# Shaping a minibinder for an ArsR family regulator

Our target is a DNA-binding transcriptional regulator of the ArsR family, from Pseudomonadota: MQRNWDCIRAILLAIEGLGNTQSHLEASAVDGYDSETVSYHIRMLIEAGLVEGKCIQGISGPVICHASRLTWEGHEFLDKIRSNSVWNKVKGIAREKGLSMSFDVIKMAAVHVISSLLG

We start from this 92-residue minibinder: NLEFDEEEFEELAPDPDDKEFMDIVFEAARNIANGEEEEVESNVDRLIKMLKKNPKLKKFGMKIFEYLMRDHPEVADKLIETFEERKAKLAQ

Let's look at the site. The target offers a mostly polar stretch from Asp79 to Lys89 and, beside it, a C-terminal helix bearing the hydrophobic Ile114, Leu117 and Leu118. The binder meets both, mainly through helices 4 and 5.

Every structure and effect described here comes from computational prediction, not measurement. Each variant is built on the running best and compared with it.

## 1. p.Met69Phe/p.Arg70Gln/p.Glu81Tyr

This variant is predicted to be a far weaker binder than the starting design. Originally, binder Met69 rests against target Lys80, Val86 and Ile114, Arg70 meets target Asp79 and Arg82, and Glu81 hydrogen-bonds to target Ser85. The mutant cannot be placed reliably on the target, so we cannot tell which change does the damage. We keep the starting design.

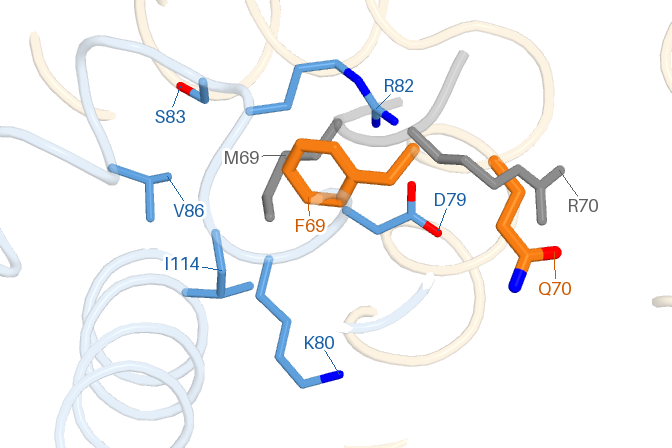
Binder mutations p.Met69Phe/p.Arg70Gln near target Asp79, Lys80, Arg82 and Ile114, with old side chains gray, new ones orange and target residues blue. Each close-up shows one of several predicted models, with close polar atoms joined by dashes; the discussion ignores those that don't recur across predictions.

## 2. p.Leu51Phe/p.Asp77Glu

The model suggests that this pair leaves affinity lower than before. In binder helix 3, Phe51 touches target Leu118, as leucine does. In helix 5, Glu77 keeps aspartate's hydrogen bond to target Ser83 but loses those to the backbone of Asn84 and Ser85. Binder Lys58 also slips off target Leu118 and Gly119. Either mutation could be responsible, and neither is kept.

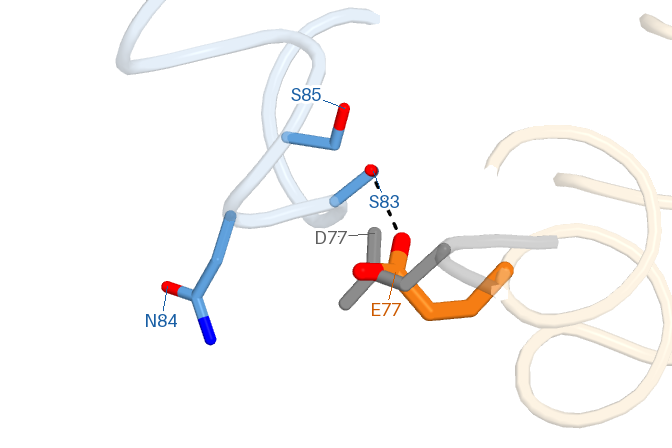
Binder mutation p.Asp77Glu beside target Ser83, Asn84 and Ser85.

## 3. p.Glu84Met

The p.Glu84Met variant is predicted to bind more avidly than the running best. Glu84, in binder helix 5, forms a salt bridge with target Lys89 and lies against Leu117. Methionine gives up the bridge but touches both residues, plus target Ser85 and Val86. Presumably a flexible, nonpolar side chain suits this partly hydrophobic spot better than a charge does. We carry Met84 forward.

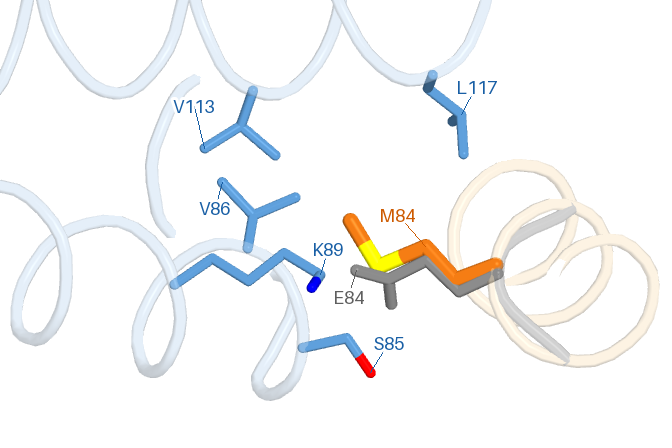
Binder mutation p.Glu84Met among target Ser85, Val86, Lys89 and Leu117, with the old binder laid onto the new pose.

## 4. p.Lys87Arg

With p.Lys87Arg, predicted binding stays put. Lys87, in binder helix 5, hydrogen-bonds to the backbone of target Ser116 and Leu117. Arginine keeps the bond and packing with Leu117 but misses Ser116. Either positive side chain seems to suit the end of this target helix, and lysine stays.

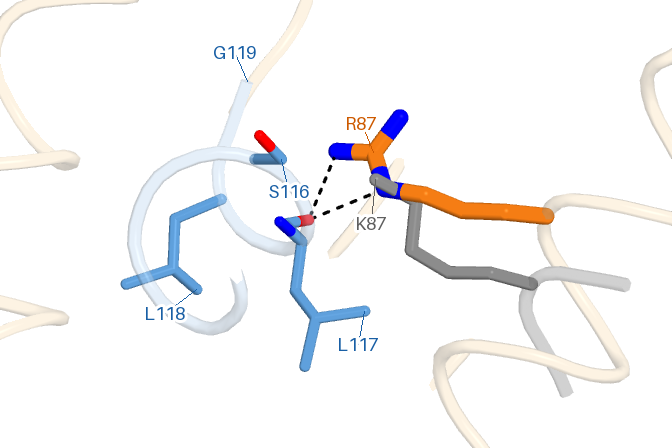
Binder mutation p.Lys87Arg beside target residues Ser116 to Gly119.

## 5. p.Gly61Ala

The p.Gly61Ala variant is essentially no different from the running best in computed binding. Gly61, in binder helix 4, only grazes target Leu118. Alanine's methyl group makes fuller contact, while binder Phe65 loses touch with target Ile114. Perhaps the two effects cancel. We keep glycine.

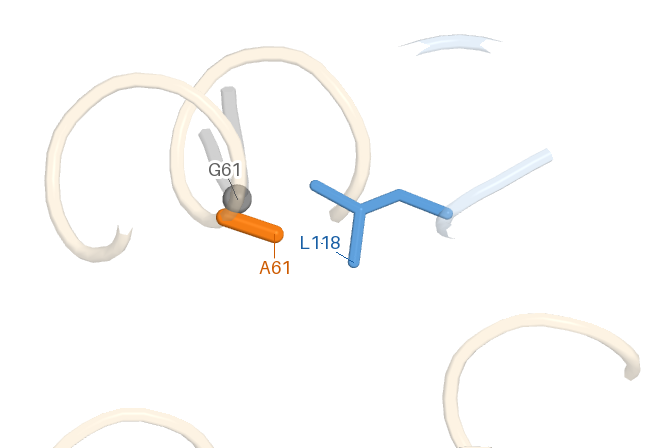
Binder mutation p.Gly61Ala next to target Leu118.

## 6. p.Leu51Val/p.Met62Arg/p.Phe83Ile

The model suggests that these three mutations lower affinity. Val51 still reaches target Leu118, and Ile83 still meets target Leu117 and Leu118. The visible change is in binder helix 4: Met62 covers target Ile114, Ser115 and Leu118, whereas arginine only skims that helix. Binder Lys58 loses contacts there too. A charge may fit this greasy surface poorly, though its effect isn't isolated. We discard all three.

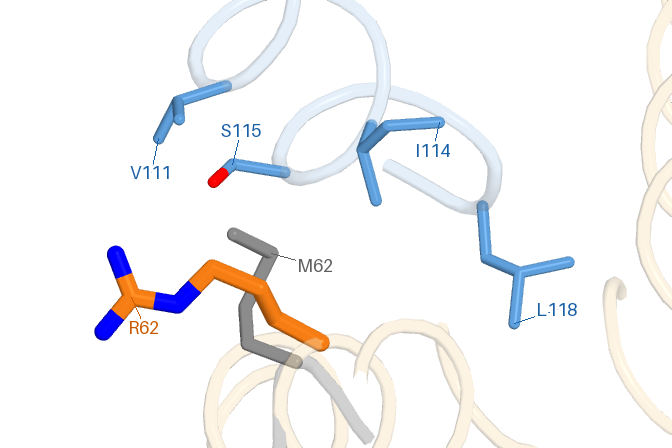
Binder mutation p.Met62Arg facing target Val111, Ile114, Ser115 and Leu118.

## 7. p.Leu51Tyr

The p.Leu51Tyr variant is predicted to bind less avidly than the running best. Notice that tyrosine keeps leucine's contact with target Leu118, adds a hydrogen bond to its backbone and reaches Gly119. But binder Lys58 loses those same residues, just as it does alongside Phe51, and binder Met69 leaves target Lys80. A ring here may crowd its neighbor, so leucine stays.

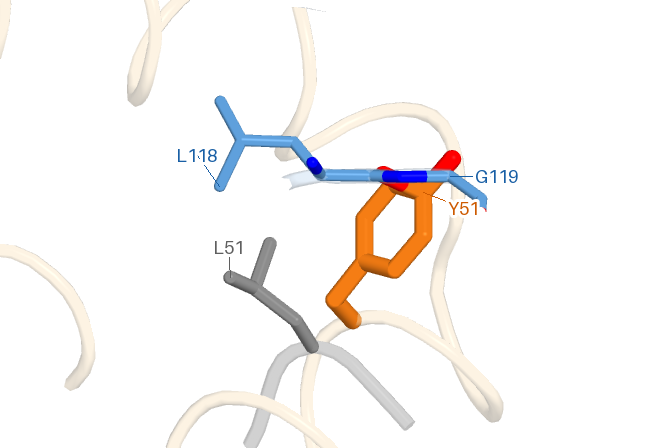
Binder mutation p.Leu51Tyr beside target Leu118 and Gly119.

## 8. p.Ile80Lys/p.Glu81Ser

With this pair, predicted binding goes down sharply. In binder helix 5, Ile80 sits against target Val86 and Ile114, while Glu81 only brushes target Ser83 to Ser85. The variant yields no dependable complex to inspect. Burying lysine's charge among hydrophobic residues is a plausible cause, but the mutations come together, and we drop both.

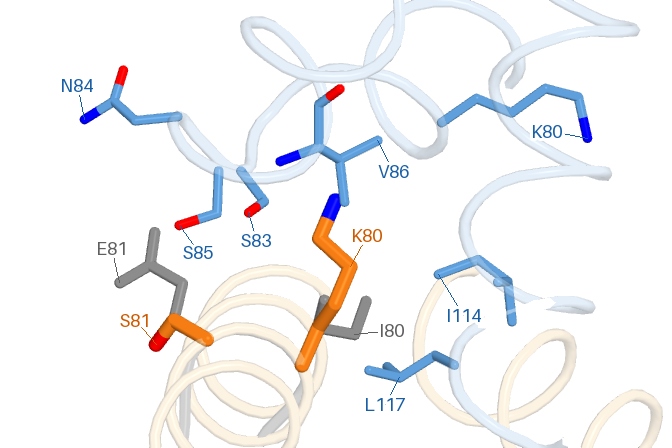
Binder mutations p.Ile80Lys/p.Glu81Ser near target Ser85, Val86, Ile114 and Leu117, with the variant laid onto the earlier design's pose.

## 9. p.Met69Lys/p.Ile80Glu

This variant is predicted to be a much weaker binder than the running best. Lys69 keeps methionine's contact with target Lys80 and adds a hydrogen bond to the backbone of target Asp79. Glu80 still touches target Ile114 but loses Val86. Both charges tried at binder position 80 now accompany large losses, which suggests a nonpolar preference, although neither is tested alone. The running best stands.

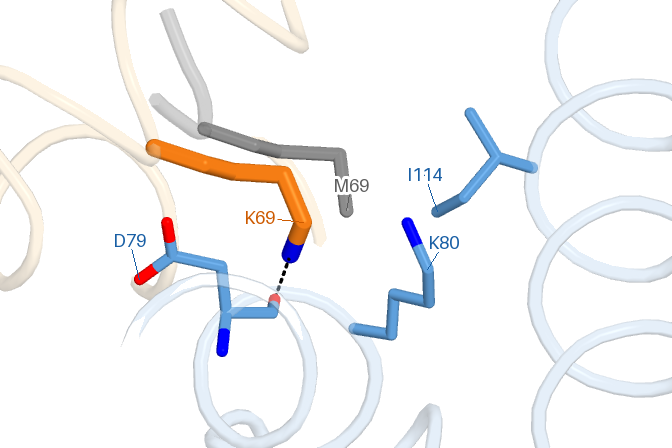
Binder mutation p.Met69Lys near target Asp79, Lys80 and Ile114.

## 10. p.Phe60Leu/p.Glu81Lys

The model suggests that this pair leaves affinity higher than before. Position 60, in binder helix 4, has no lasting target contact with either side chain, and Lys81, like glutamate, merely grazes target Ser85. Elsewhere, binder Ile80 gains target Leu117, and binder Asp77 trades contact with target Arg82 for a hydrogen bond to Ser83. The mutated residues' own contacts don't explain the gain. Both go forward.

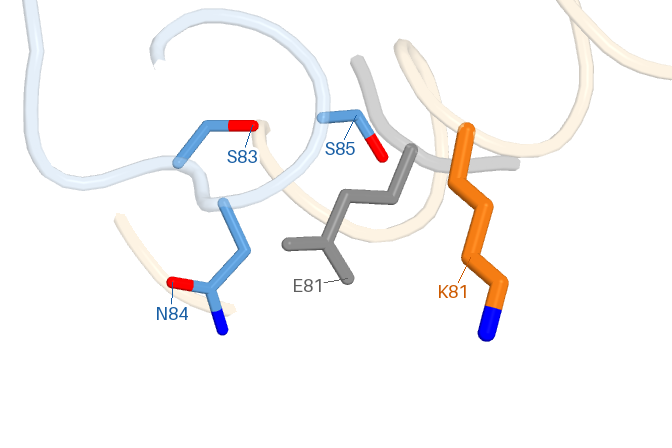
Binder mutation p.Glu81Lys near target Ser83, Asn84 and Ser85.

## 11. p.Lys87Arg

On this new background, p.Lys87Arg is expected to bind about as well as the running best. Lysine now hydrogen-bonds to the backbone of target Ser116, Leu117 and Gly119, while arginine bonds only to Leu117 and still leans on it. The other bonds apparently add little. We keep lysine.

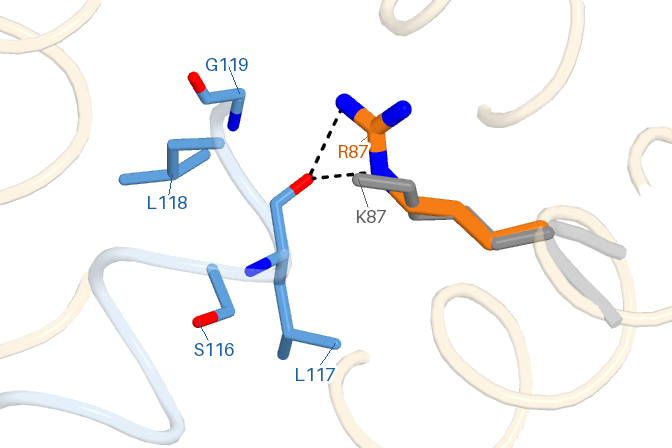
Binder mutation p.Lys87Arg with target Ser116, Leu117, Leu118 and Gly119.

## 12. p.Phe65Trp/p.Ile80Ala/p.Phe83Met

With these three, computed binding goes down. In binder helix 4, Phe65 spans target Ile114 and Leu118, but tryptophan shifts to Val86 and Ile114. Ala80 gives up isoleucine's hold on target Val86 and Ile114 and hardly reaches Leu117. Met83 keeps target Leu117 but loses Leu118. Thinner coverage of the hydrophobic patch probably explains the loss, and none is kept.

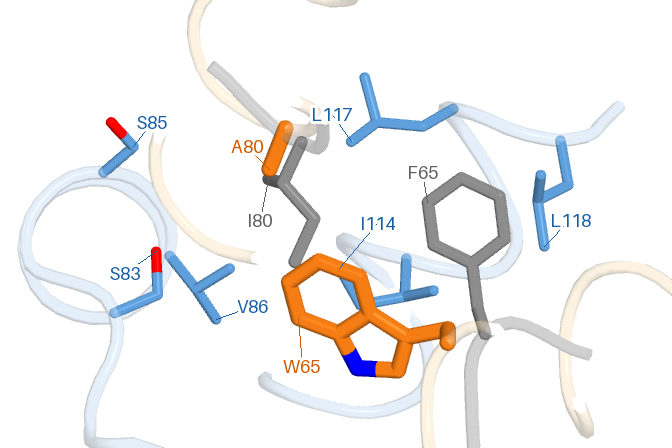
Binder mutations p.Phe65Trp/p.Ile80Ala facing target Val86, Ile114, Leu117 and Leu118.

## 13. p.Lys58Tyr/p.Gly61Phe/p.Pro73Asp

This variant is expected to be a far weaker binder than the running best. Beforehand, Lys58 in binder helix 4 hydrogen-bonds to target Ser115 and touches Leu118 and Gly119, Gly61 lies near target Leu118, and Pro73 in helix 5 rests on target Arg82. Two new rings might overcrowd the target's C-terminus, but without a trustworthy modelled complex that remains a guess. We set the variant aside.

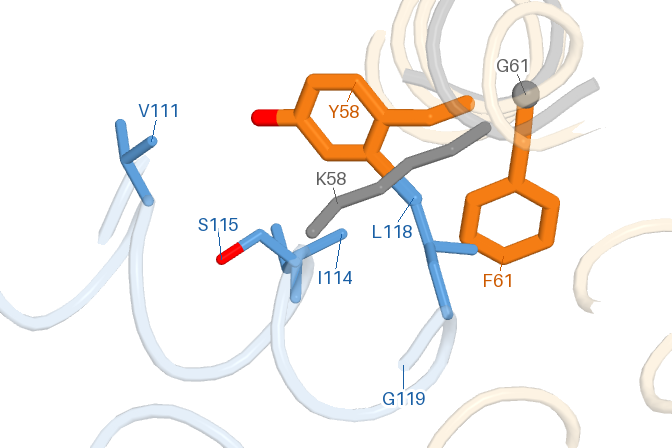
Binder mutations p.Lys58Tyr/p.Gly61Phe near target Ile114, Ser115, Leu118 and Gly119.

## 14. p.Leu51Met/p.Lys58Ser/p.Lys87Asp

The model suggests that this trio leaves affinity much lower than before. The original residues surround the target's tail: Leu51 against target Leu118, and the lysines bonding to target Ser115, Ser116, Leu117 and Gly119. No convincing bound arrangement emerges for the variant. Removing two positive charges and adding a negative one near the terminal carboxylate could well be unfavorable. Nothing carries forward.

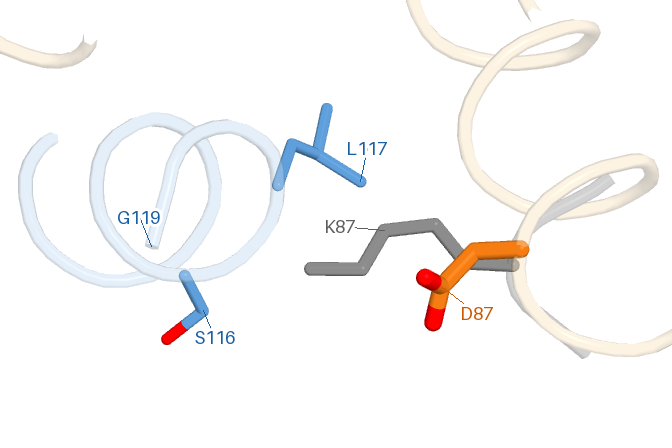
Binder mutation p.Lys87Asp beside target Ser116, Leu117 and Gly119, with the variant laid onto the earlier design's pose.

## 15. p.Asp77Glu/p.Met84Arg

This variant is expected to bind far less avidly than the running best. Binder Asp77 hydrogen-bonds to target Ser83, and Met84 nestles among target Ser85, Lys89 and Leu117. After mutation, the binder's placement is too uncertain to read contacts. Arginine might be repelled by target Lys89, but we cannot separate the two changes, and we keep neither.

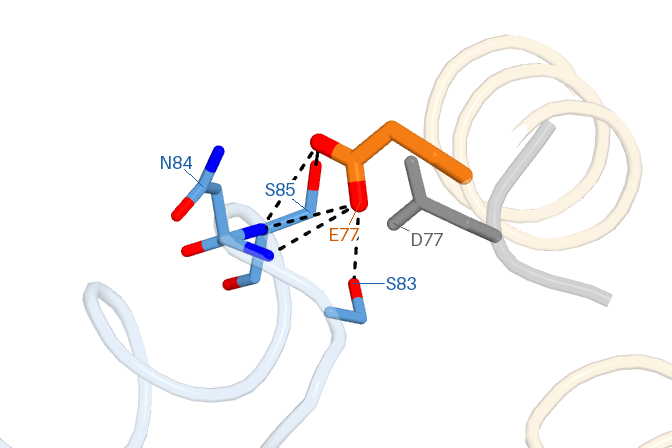
Binder mutation p.Asp77Glu near target Ser83, Asn84 and Ser85.

## 16. p.Arg70Lys/p.Pro73Phe/p.Phe83Met

Here, predicted binding goes down. Lys70, like arginine, just brushes target Asp79, and Phe73 takes over proline's contact with target Arg82. Met83 again loses target Leu118, and binder Met69 loses target Lys80. Every variant replacing binder Phe83 has fared worse, hinting that its ring is useful, though other mutations are always present. The running best is unchanged.

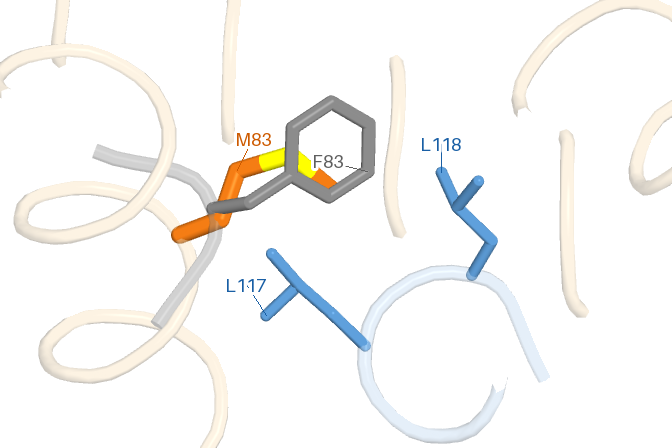
Binder mutation p.Phe83Met beside target Leu117 and Leu118.

## 17. p.Leu12Tyr/p.Lys59Ser/p.Asp77Glu

This variant is predicted to be a stronger binder than the running best. Binder positions 12 and 59, in helices 1 and 4, make no consistent target contact before or after. Where Asp77 bonds only to target Ser83, the longer Glu77 also bonds to Ser85 and to the backbone of Asn84 and Ser85. That network is a tempting explanation, but Glu77 also appears in two losing variants, so context or its companions may matter. We adopt all three.

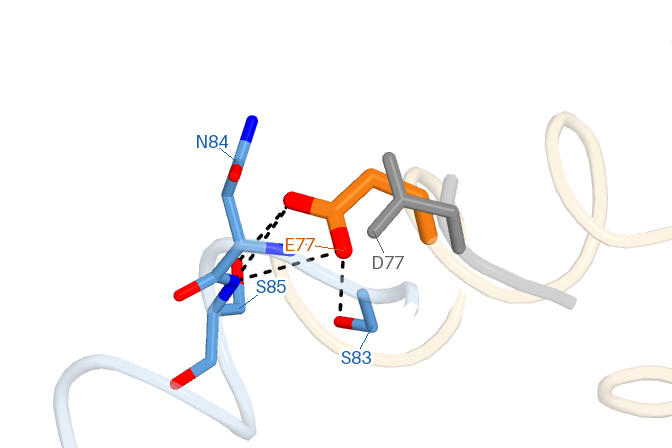
Binder mutation p.Asp77Glu with target Ser83, Asn84 and Ser85.

## 18. p.Asn54Asp/p.Met84Arg

The model suggests that this pair leaves affinity far lower than before. Position 54, in a binder loop, has no stable target contact either way. Arg84 retains target Leu117 but loses methionine's contacts with Ser85 and Lys89. Two steep losses now share this arginine, which supports repulsion by target Lys89 without proving it. We keep neither mutation.

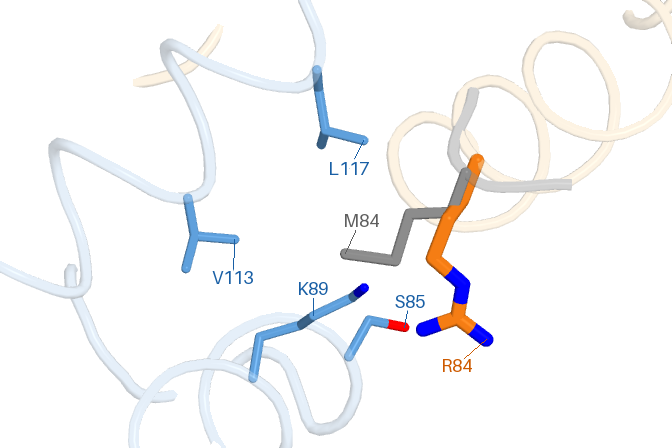
Binder mutation p.Met84Arg among target Ser85, Lys89, Val113 and Leu117.

## What this target wants

The overall best is variant 17, carrying p.Leu12Tyr/p.Lys59Ser/p.Phe60Leu/p.Asp77Glu/p.Glu81Lys/p.Glu84Met. It is predicted to bind far better than the start, and its interface is modelled with confidence.

Here is its sequence: NLEFDEEEFEEYAPDPDDKEFMDIVFEAARNIANGEEEEVESNVDRLIKMLKKNPKLKSLGMKIFEYLMRDHPEVAEKLIKTFMERKAKLAQ

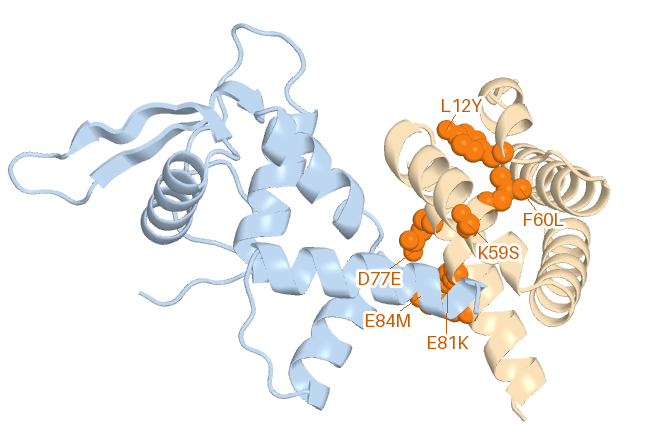
The whole final complex, with the target pale blue, the binder pale orange and side chains that differ from the start as orange spheres.

The predictions favor a nonpolar face over target Val86, Ile114, Leu117 and Leu118. The binder supplies it with aliphatic Leu51 and Ile80, aromatic Phe65 and Phe83, and flexible Met62, Met69 and Met84. Only Met84 is shown to improve predicted binding as a single mutation.

Around that face, they favor polar partners: positive side chains at binder positions 58 and 87 for the target's C-terminal end, with lysine or arginine serving at 87, and an acid at binder position 77 for target Ser83 to Ser85, glutamate in the final context.

They disfavor tyrosine at binder position 51, despite its extra hydrogen bond. Less certainly, because the evidence comes from combined mutations, they also argue against phenylalanine there, charges at binder position 80, arginine at 62 or 84, smaller side chains at 80 and 83, and stripping away the lysines that hold the target's tail.